Mutating a minibinder against an EthD family reductase

The target was an EthD family reductase from Actinomycetes, or possibly one domain of it: MSKHVLLVFTDPQPGREEEFNAWYDEVHLPDVLGVPGYTAAQRFVARTGLHDEVPEHRYVAVYEIDEEDLPTALSNLREGLARAELSGAMAPALVTYGYTAVADRMTAAEARSVRERNR

The starting design was a minibinder of 68 residues: SEEELKEKIEELAERAEEILENNDSEPVREIVEKIEEIAEEAEEGGDYEQAYQRAQQGYYYLLLVVPQ

The two are predicted to dock like this:
Amino acid sequence: MSKHVLLVFTDPQPGREEEFNAWYDEVHLPDVLGVPGYTAAQRFVARTGLHDEVPEHRYVAVYEIDEEDLPTALSNLREGLARAELSGAMAPALVTYGYTAVADRMTAAEARSVRERNR
Amino acid sequence: SEEELKEKIEELAERAEEILENNDSEPVREIVEKIEEIAEEAEEGGDYEQAYQRAQQGYYYLLLVVPQ
Repeated sequence: MSKHVLLVFTDPQPGREEEFNAWYDEVHLPDVLGVPGYTAAQRFVARTGLHDEVPEHRYVAVYEIDEEDLPTALSNLREGLARAELSGAMAPALVTYGYTAVADRMTAAEARSVRERNR
Repeated sequence: SEEELKEKIEELAERAEEILENNDSEPVREIVEKIEEIAEEAEEGGDYEQAYQRAQQGYYYLLLVVPQ
């Protein structure tokens, strides 16, 4: 099994941010995690980066995927989206990006072991 | 305006039906039916602004589920 992530960048409709977050957290995120291959998720609100970069979207949802390949996971999601509840609180033109892991997850403890070996 | 929103909702429903005609699959049909239902509910005395926003979301999802 390969590990992937799907990054989903979204905005609320103006004036509907509270409704958007409630729908996303209480309905949408749980629904997506019912889609085959989607194993965990977390949402984040935009902040600035190291060079004061400002994201184009106010929110990102990071979905963890455990599936043989990403096209299969995306096909499963498309079927799930057909049955999605349409709150209307999400602005159109969301952006999604998929990435496949190139290596195992590394923890801080593991990294310290590596740095000690490289000394 | 209400009339402007009504026209926009009708346009989205028409474009959604065109997509269904060219991409007849169960996922596409389900979304198109939802968009058409939204338009009908709005005509029955619903909130046109909310209906338009729901239809917009539905239409965007429709574009995502259509195979490339």

The site centered on a target helix bearing Arg78, Leu81, Ala82 and Arg83, and on the following loop from Ala84 to Leu94, with Gln13, Arg16, Trp23 and His28 nearby. The binder met this surface with its second and third helices. All structures and binding outcomes here came from computation, and none was measured. Each mutant was compared with the parent sequence, meaning the best design at that point.

The first mutant combined Lys34 to Tyr in helix 2 with Arg54 to Phe in helix 3. Lys34 had hydrogen-bonded to the target backbone at Ala82, Arg83 and Ala84, while Arg54 bonded to the backbone of Leu86 and lay against Gly88. The pair was computed to be strongly unfavorable, and the binder could no longer be placed reliably. Rigid rings probably could not replace flexible donors reaching for backbone oxygens, though either mutation could have been responsible.

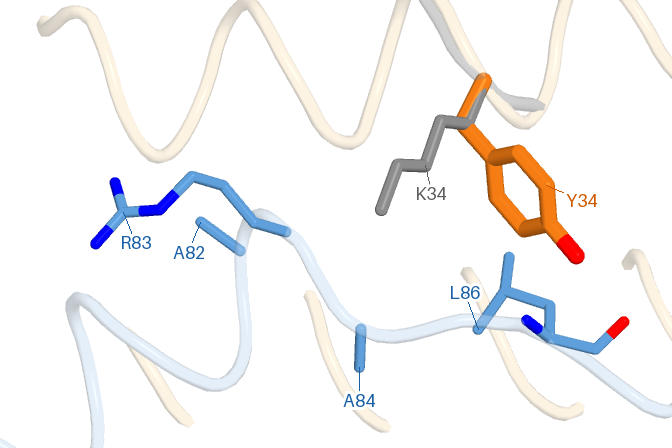
Lys34 to Tyr, overlaid on the parent pose, with the old side chain gray, the new one orange, and target Ala82, Arg83, Ala84 and Leu86 blue. Throughout, dashed lines are the polar contacts of just the one model drawn; the text counts only contacts that most of the models share.

Gln68 to Ser changed the binder's C-terminal residue, which had no lasting contact with the target. The mutation was predicted to be harmless but brought no gain, and it was not kept. Serine made no lasting contact either, which likely explains the indifference.

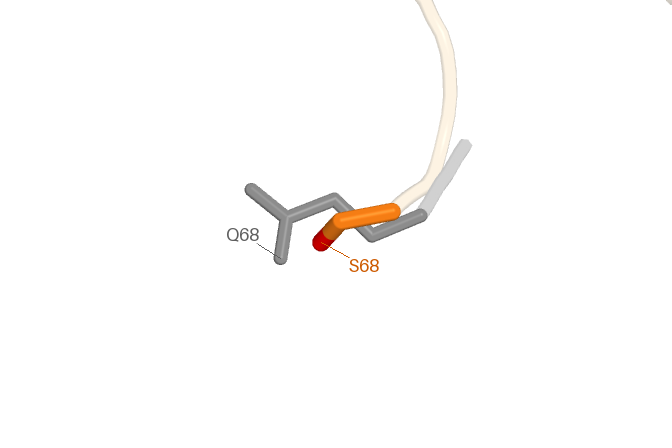
Gln68 to Ser, with no target residue near enough to be drawn.

Gln57 to Ile altered a helix 3 residue that rested against target Leu86 and Met90 and hydrogen-bonded to the backbone of Ser87 and Gly88. This was predicted to be very harmful. No dependable complex emerged, plausibly because isoleucine has no amide with which to pair with the loop backbone.

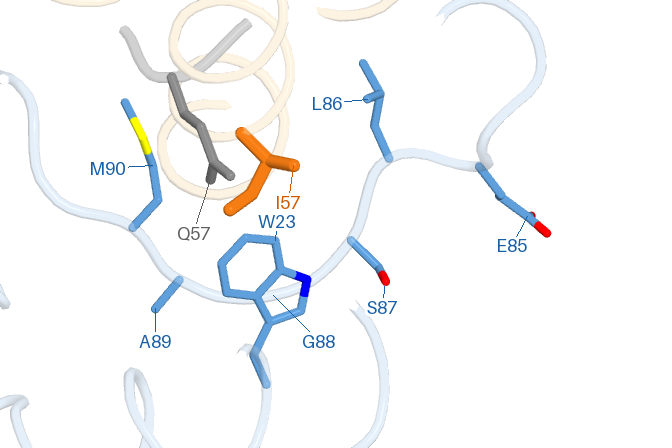
Gln57 to Ile, beside target Trp23 and the loop from Glu85 to Met90.

Lys34 to His came with Gln53 to Arg. The lysine had bonded to the end of the target helix, and Gln53, in helix 3, touched target Gln13 and Gly88 and hydrogen-bonded to Arg16. The mutant was computed to be highly unfavorable, with no convincing binding mode. Histidine may have been too short, and the new arginine may have repelled target Arg16, but the effects were not separated.

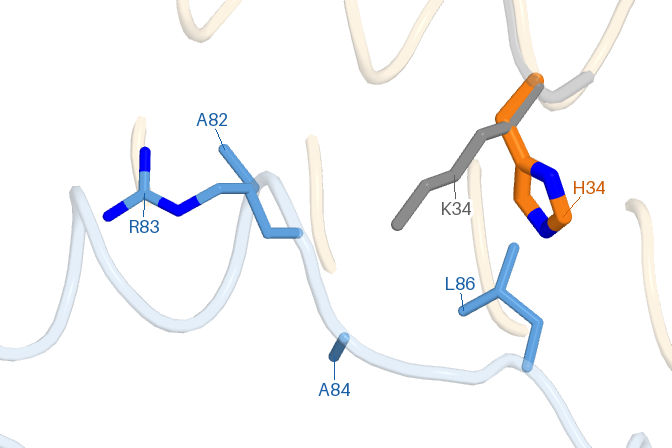
Lys34 to His, overlaid on the parent pose, with target Ala82, Arg83, Ala84 and Leu86.

Near the end of helix 3, Leu64 to Asp replaced a residue whose backbone hydrogen-bonded to target Arg78. It was predicted to be severely harmful, leaving the binder's position uncertain. That backbone bond did not in principle require leucine, so the likelier problem was a charge placed near the hydrophobic target residues Leu81 and Leu94.

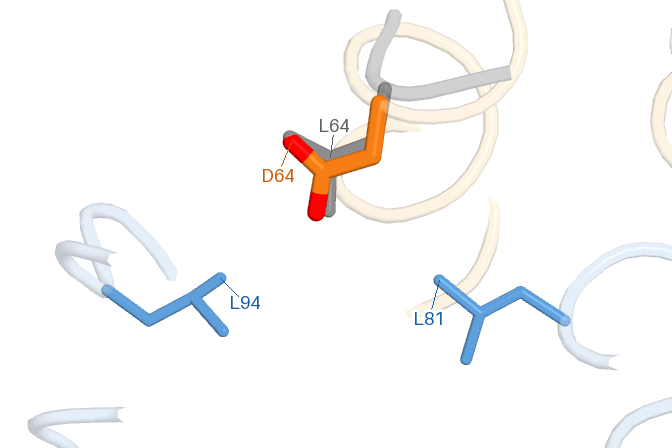
Leu64 to Asp, with target Leu81 and Leu94.

Lys34 to Glu, made alone, reversed the charge of the side chain that bonded to the target backbone from Ala82 to Ala84 and leaned on Arg83 and Leu86. The reversal was computed to be strongly unfavorable and gave no trustworthy pose. The C-terminal end of a helix exposes carbonyl oxygens, which would be expected to welcome a positive donor and repel a carboxylate.

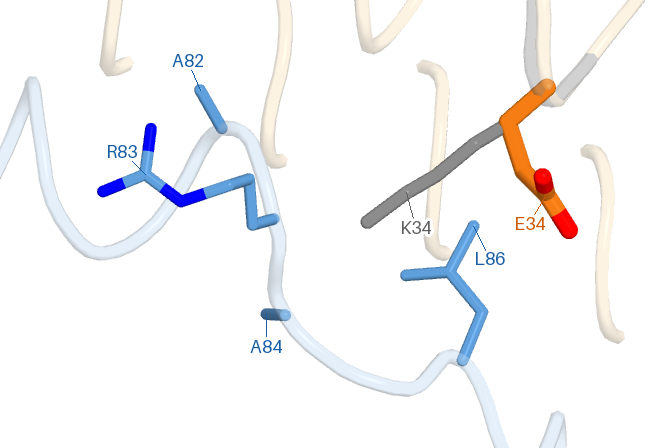
Lys34 to Glu, with target Ala82, Arg83, Ala84 and Leu86.

Gln57 to Trp put an indole in place of the amide that bonded to target Ser87 and Gly88. It was predicted to be very harmful, and the binder found no well-defined seat. Tryptophan can donate a hydrogen bond, but its bulky ring presumably could not reproduce glutamine's geometry against the loop.

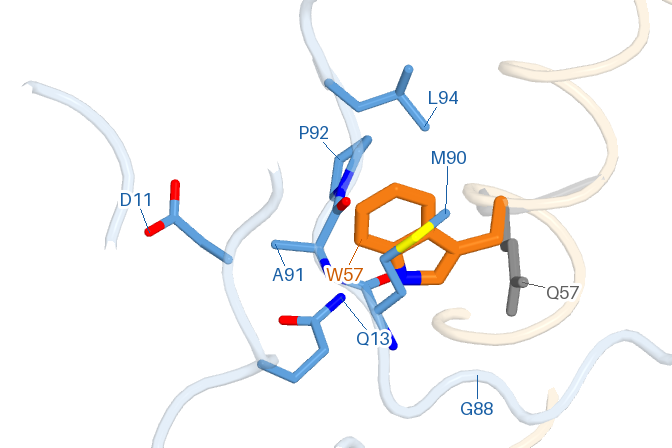
Gln57 to Trp, overlaid on the parent pose, with target residues including Gln13, Gly88, Met90 and Pro92.

Tyr60 to Thr changed a helix 3 residue that had lain on target Ala93 and Leu94. The mutation was computed to be favorable, and this mutant became the parent sequence. Thr60 hydrogen-bonded to the backbone of target Pro92 and touched both Pro92 and Leu94, while binder Tyr61 gained packing and a hydrogen bond with target His28. The smaller side chain may have let helix 3 settle more comfortably against the site.

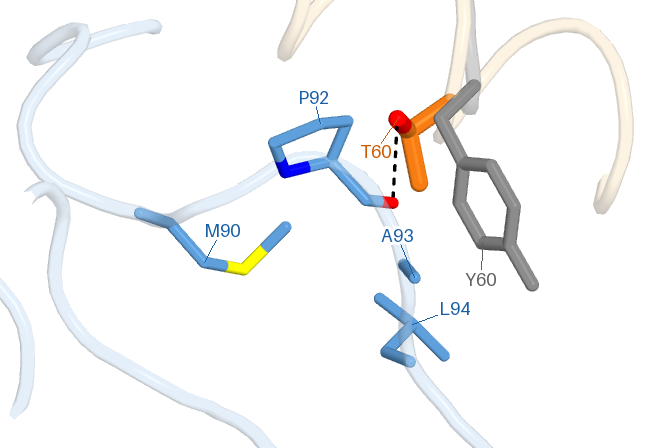
Tyr60 to Thr, with target Met90, Pro92, Ala93 and Leu94.

Arg54 to Lys was paired with Tyr61 to Arg. Arg54 had bonded to the backbone of target Leu86, and Tyr61, besides its bond to target His28, nestled among Leu81, Ala84, Leu86 and Met90. Together the mutations were predicted to be highly harmful, and no reliable complex resulted. Putting a charge into that largely nonpolar patch is a likely cause, although the shorter reach of Lys54 could have contributed.

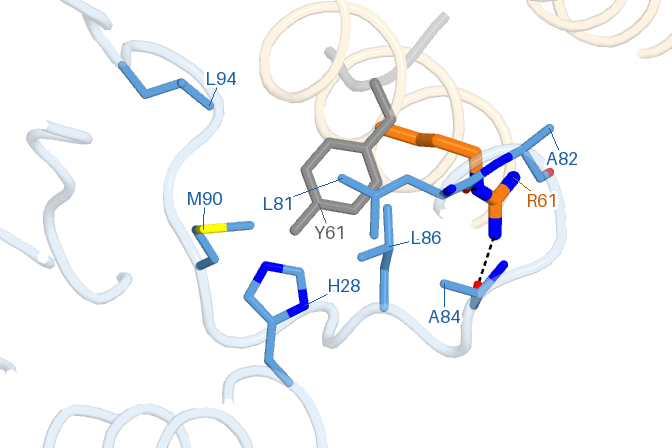
Tyr61 to Arg, with target residues including His28, Leu81, Ala84, Leu86 and Met90.

The next mutant carried Lys8 to Ala and Ile31 to Leu. Lys8, in helix 1, had no persistent target contact, whereas Ile31, in helix 2, sat against target Ala82. The combination was computed to be neutral and was not retained. Leu31 still met Ala82, suggesting that either aliphatic shape would serve. Binder Glu30 lost its salt bridge to target Arg83, so that pairing seemed to contribute little.

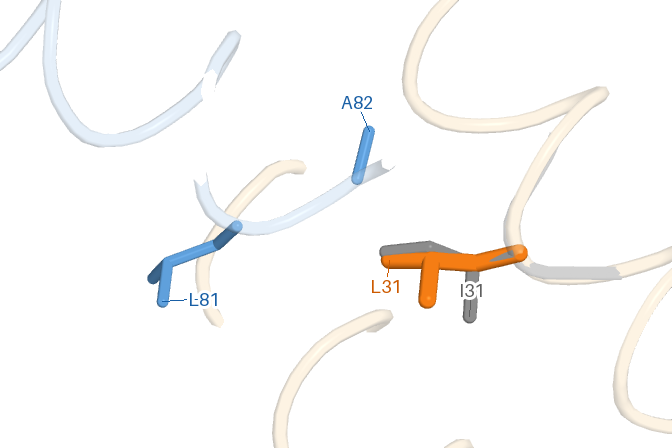
Ile31 to Leu, with target Leu81 and Ala82.

Gln57 to Arg was made together with Leu64 to Val. In this parent, Gln57 touched target Trp23 in addition to its loop contacts, and Leu64 rested on target Leu81 and Leu94. The result was computed to be strongly unfavorable, without a credible pose. Arginine may have been too long for the glutamine's niche, and valine is shorter than leucine and less suited to a helix, but neither could be blamed individually.

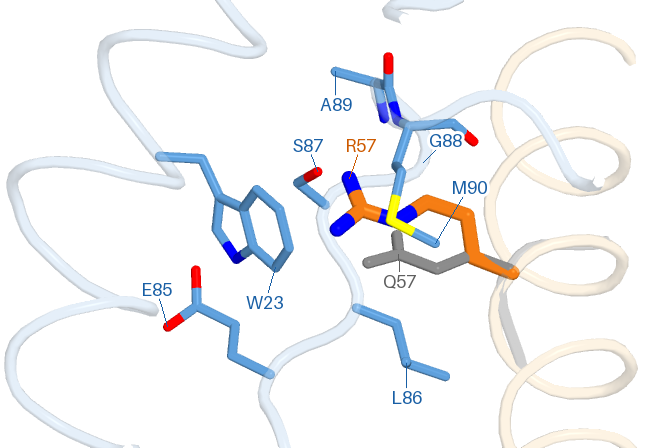
Gln57 to Arg, overlaid on the parent pose, with target Trp23 and Glu85 through Met90.

Glu30 to Ile and Lys34 to Arg changed successive turns of helix 2. Glu30 had formed the salt bridge with target Arg83, and Lys34 had bonded to the backbone from Ala82 to Ala84. This pair was predicted to be helpful, and both mutations joined Thr60 in the parent sequence. Ile30 lay against target Ala82 and Arg83, while Arg34 bonded to the backbone of Ala82 and Ala84 and still leaned on Arg83 and Leu86. Binder Glu26 took over the salt bridge, and binder Gln50 gained hydrogen bonds to target Arg16 and the Ser87 backbone. Unlike Tyr, His or Glu, arginine preserved a long, positive donor at position 34, which probably explains why it was accepted. The gain could have come from either mutation or both.

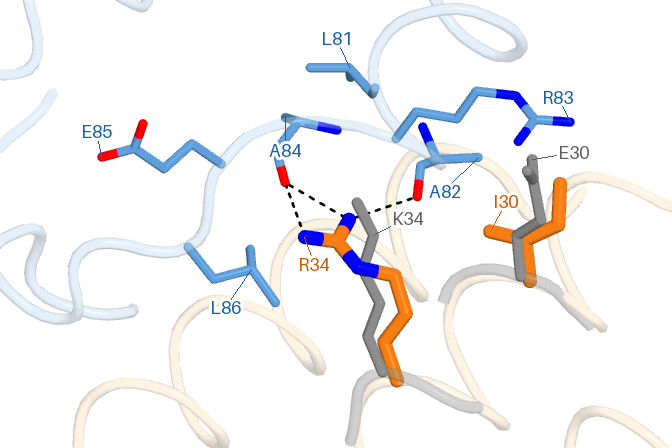
Lys34 to Arg and Glu30 to Ile, with target Leu81 through Leu86.

Glu14 to Lys, at a helix 1 position with no regular target partner, was combined with Ile31 to Leu, at the contact with target Ala82. The mutant was predicted to be harmless but no better, so the parent stood. Leucine again kept the Ala82 contact, and binder Ile30 slipped off target Arg83 at no evident cost, suggesting some latitude in this packing.

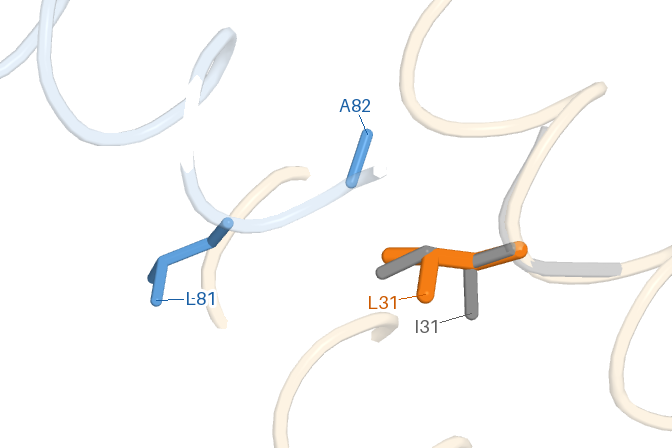
Ile31 to Leu, beside target Leu81 and Ala82.

Gln57 to Leu and Leu64 to Met replaced, respectively, the residue bonded to target Ser87 and Gly88 and the one resting on target Leu81 and Leu94. They were computed to be very unfavorable. Leu57 still touched Leu86 and Met90 but made no bonds to the loop, and Met64 kept Leu94 and the backbone bond to Arg78 but lost Leu81. Binder Gln50, Arg54 and Gln56 also lost their respective contacts with target Ser87, Gly88 and Gln13, as though helix 3 had loosened.

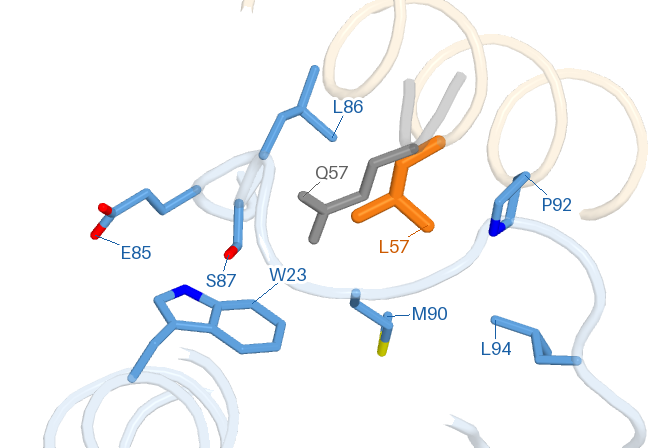
Gln57 to Leu, with target residues including Trp23, Leu86, Ser87, Met90 and Leu94.

Gln57 to Leu was then made alone, exchanging the loop-bonded amide for a hydrocarbon of similar size. It too was predicted to be very harmful. Packing against target Leu86 and Met90 survived, but the backbone bonds vanished, along with the same contacts of binder Gln50, Arg54 and Gln56. This mutation was therefore enough for a large loss without Met64, which pointed to hydrogen bonding as glutamine's essential contribution.

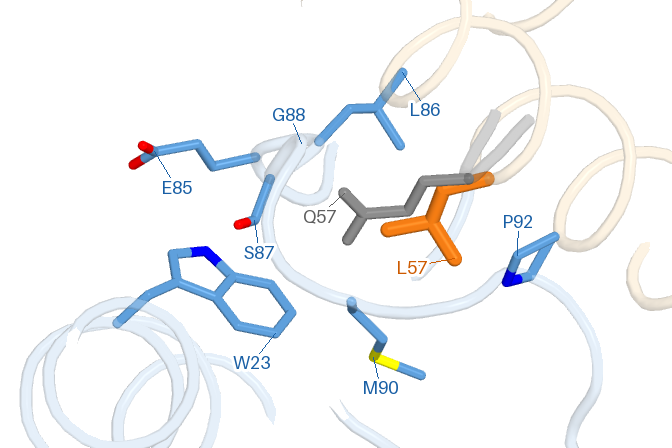
Gln57 to Leu, with target residues including Trp23, Leu86, Ser87, Gly88 and Met90.

Gly58 to Ala added a methyl group where helix 3 only grazed target Leu86. It was computed to be unfavorable, though less so than the mutations of Gln57. Alanine likewise just brushed Leu86, but binder Gln50 lost its bonds to target Arg16 and Ser87. Alanine usually stabilizes a helix, and the local contacts did not explain the loss; a small shift in how the helix sat is one possibility.

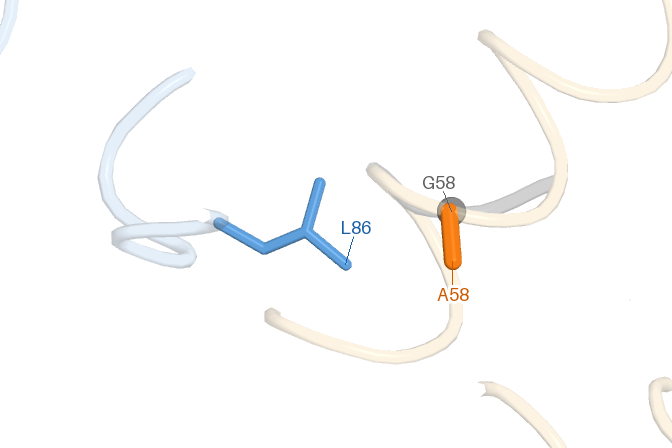
Gly58 to Ala, with target Leu86.

Gln53 to Gly was combined with Gln57 to Leu. The former glutamine had engaged target Gln13, Arg16 and Gly88, and the latter the loop around Ser87. The mutant was predicted to be severely harmful. Gly53 made only glancing contacts, and Leu57 touched target Trp23, Leu86 and Met90 without hydrogen bonding. Binder Gln50, Arg54 and Tyr61 lost their respective contacts with target Ser87, Gly88 and Ala84. Since Leu57 alone had been so costly, the effect of Gly53 remained unclear.

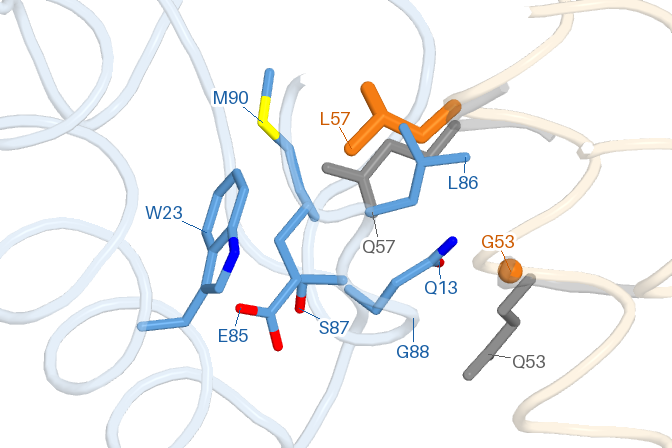
Gln57 to Leu and Gln53 to Gly, with target Gln13, Trp23, Glu85 through Gly88, and Met90.

Gln57 to Phe placed an aromatic ring where glutamine had touched target Leu86 and Met90 and bonded to the loop between them. This was computed to be strongly unfavorable. The ring contacted target Trp23, Leu86, Ser87 and Met90, but the backbone bonds were gone, binder Gln50 let go of target Arg16 and Ser87, and binder Arg54 left target Gly88. Broader packing apparently could not make up for the polar contacts.

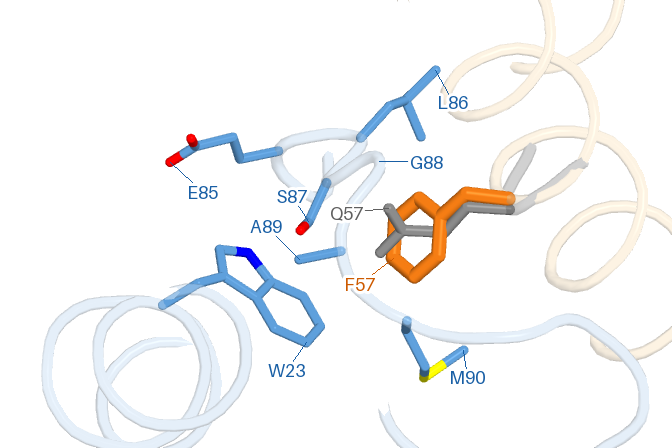
Gln57 to Phe, with target Trp23 and Glu85 through Met90.

The best design carried Glu30 to Ile, Lys34 to Arg and Tyr60 to Thr. It had a confidently modelled interface and was computed to be far more favorable than the start.

Its sequence was: SEEELKEKIEELAERAEEILENNDSEPVRIIVERIEEIAEEAEEGGDYEQAYQRAQQGYTYLLLVVPQ

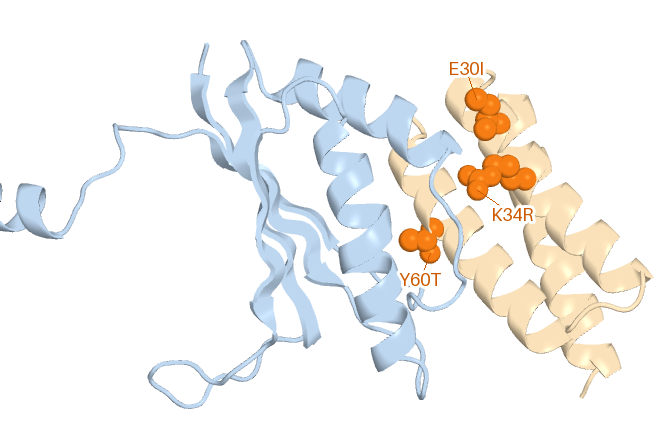
The whole final complex, with the target pale blue, the binder pale orange, and the side chains that differ from the start as orange spheres.

Above all, the predictions favored a binder that satisfied the target's exposed backbone from Ala82 to Gly88. That meant glutamine at binder position 57, bonding to Ser87 and Gly88, and a long, positive donor, Lys or Arg, at position 34, facing the end of the target helix. Binder Gln50, Gln53, Arg54 and Gln56 extended this polar network along the loop and toward target Gln13 and Arg16, although none of them was mutated alone.

Around that network, the favored design had Tyr61 and Leu64 covering the nonpolar patch formed by target Leu81, Leu86, Met90 and Leu94. Threonine was preferred to tyrosine at binder position 60, where its contact with Leu94 persisted in the final model, though its bond to target Pro92 and Tyr61's contact with target His28 did not. Ile or Leu served at position 31, Ile suited position 30 in the company of Arg34, and glycine did better than alanine at 58. The predictions argued against replacing Gln57, even with residues that packed well, and against acidic side chains at 34 or 64. Less certainly, because they came with other mutations, they also disfavored rings at 34 and arginine at 61. The changes tried on helix 1 and at the C terminus offered no predicted benefit.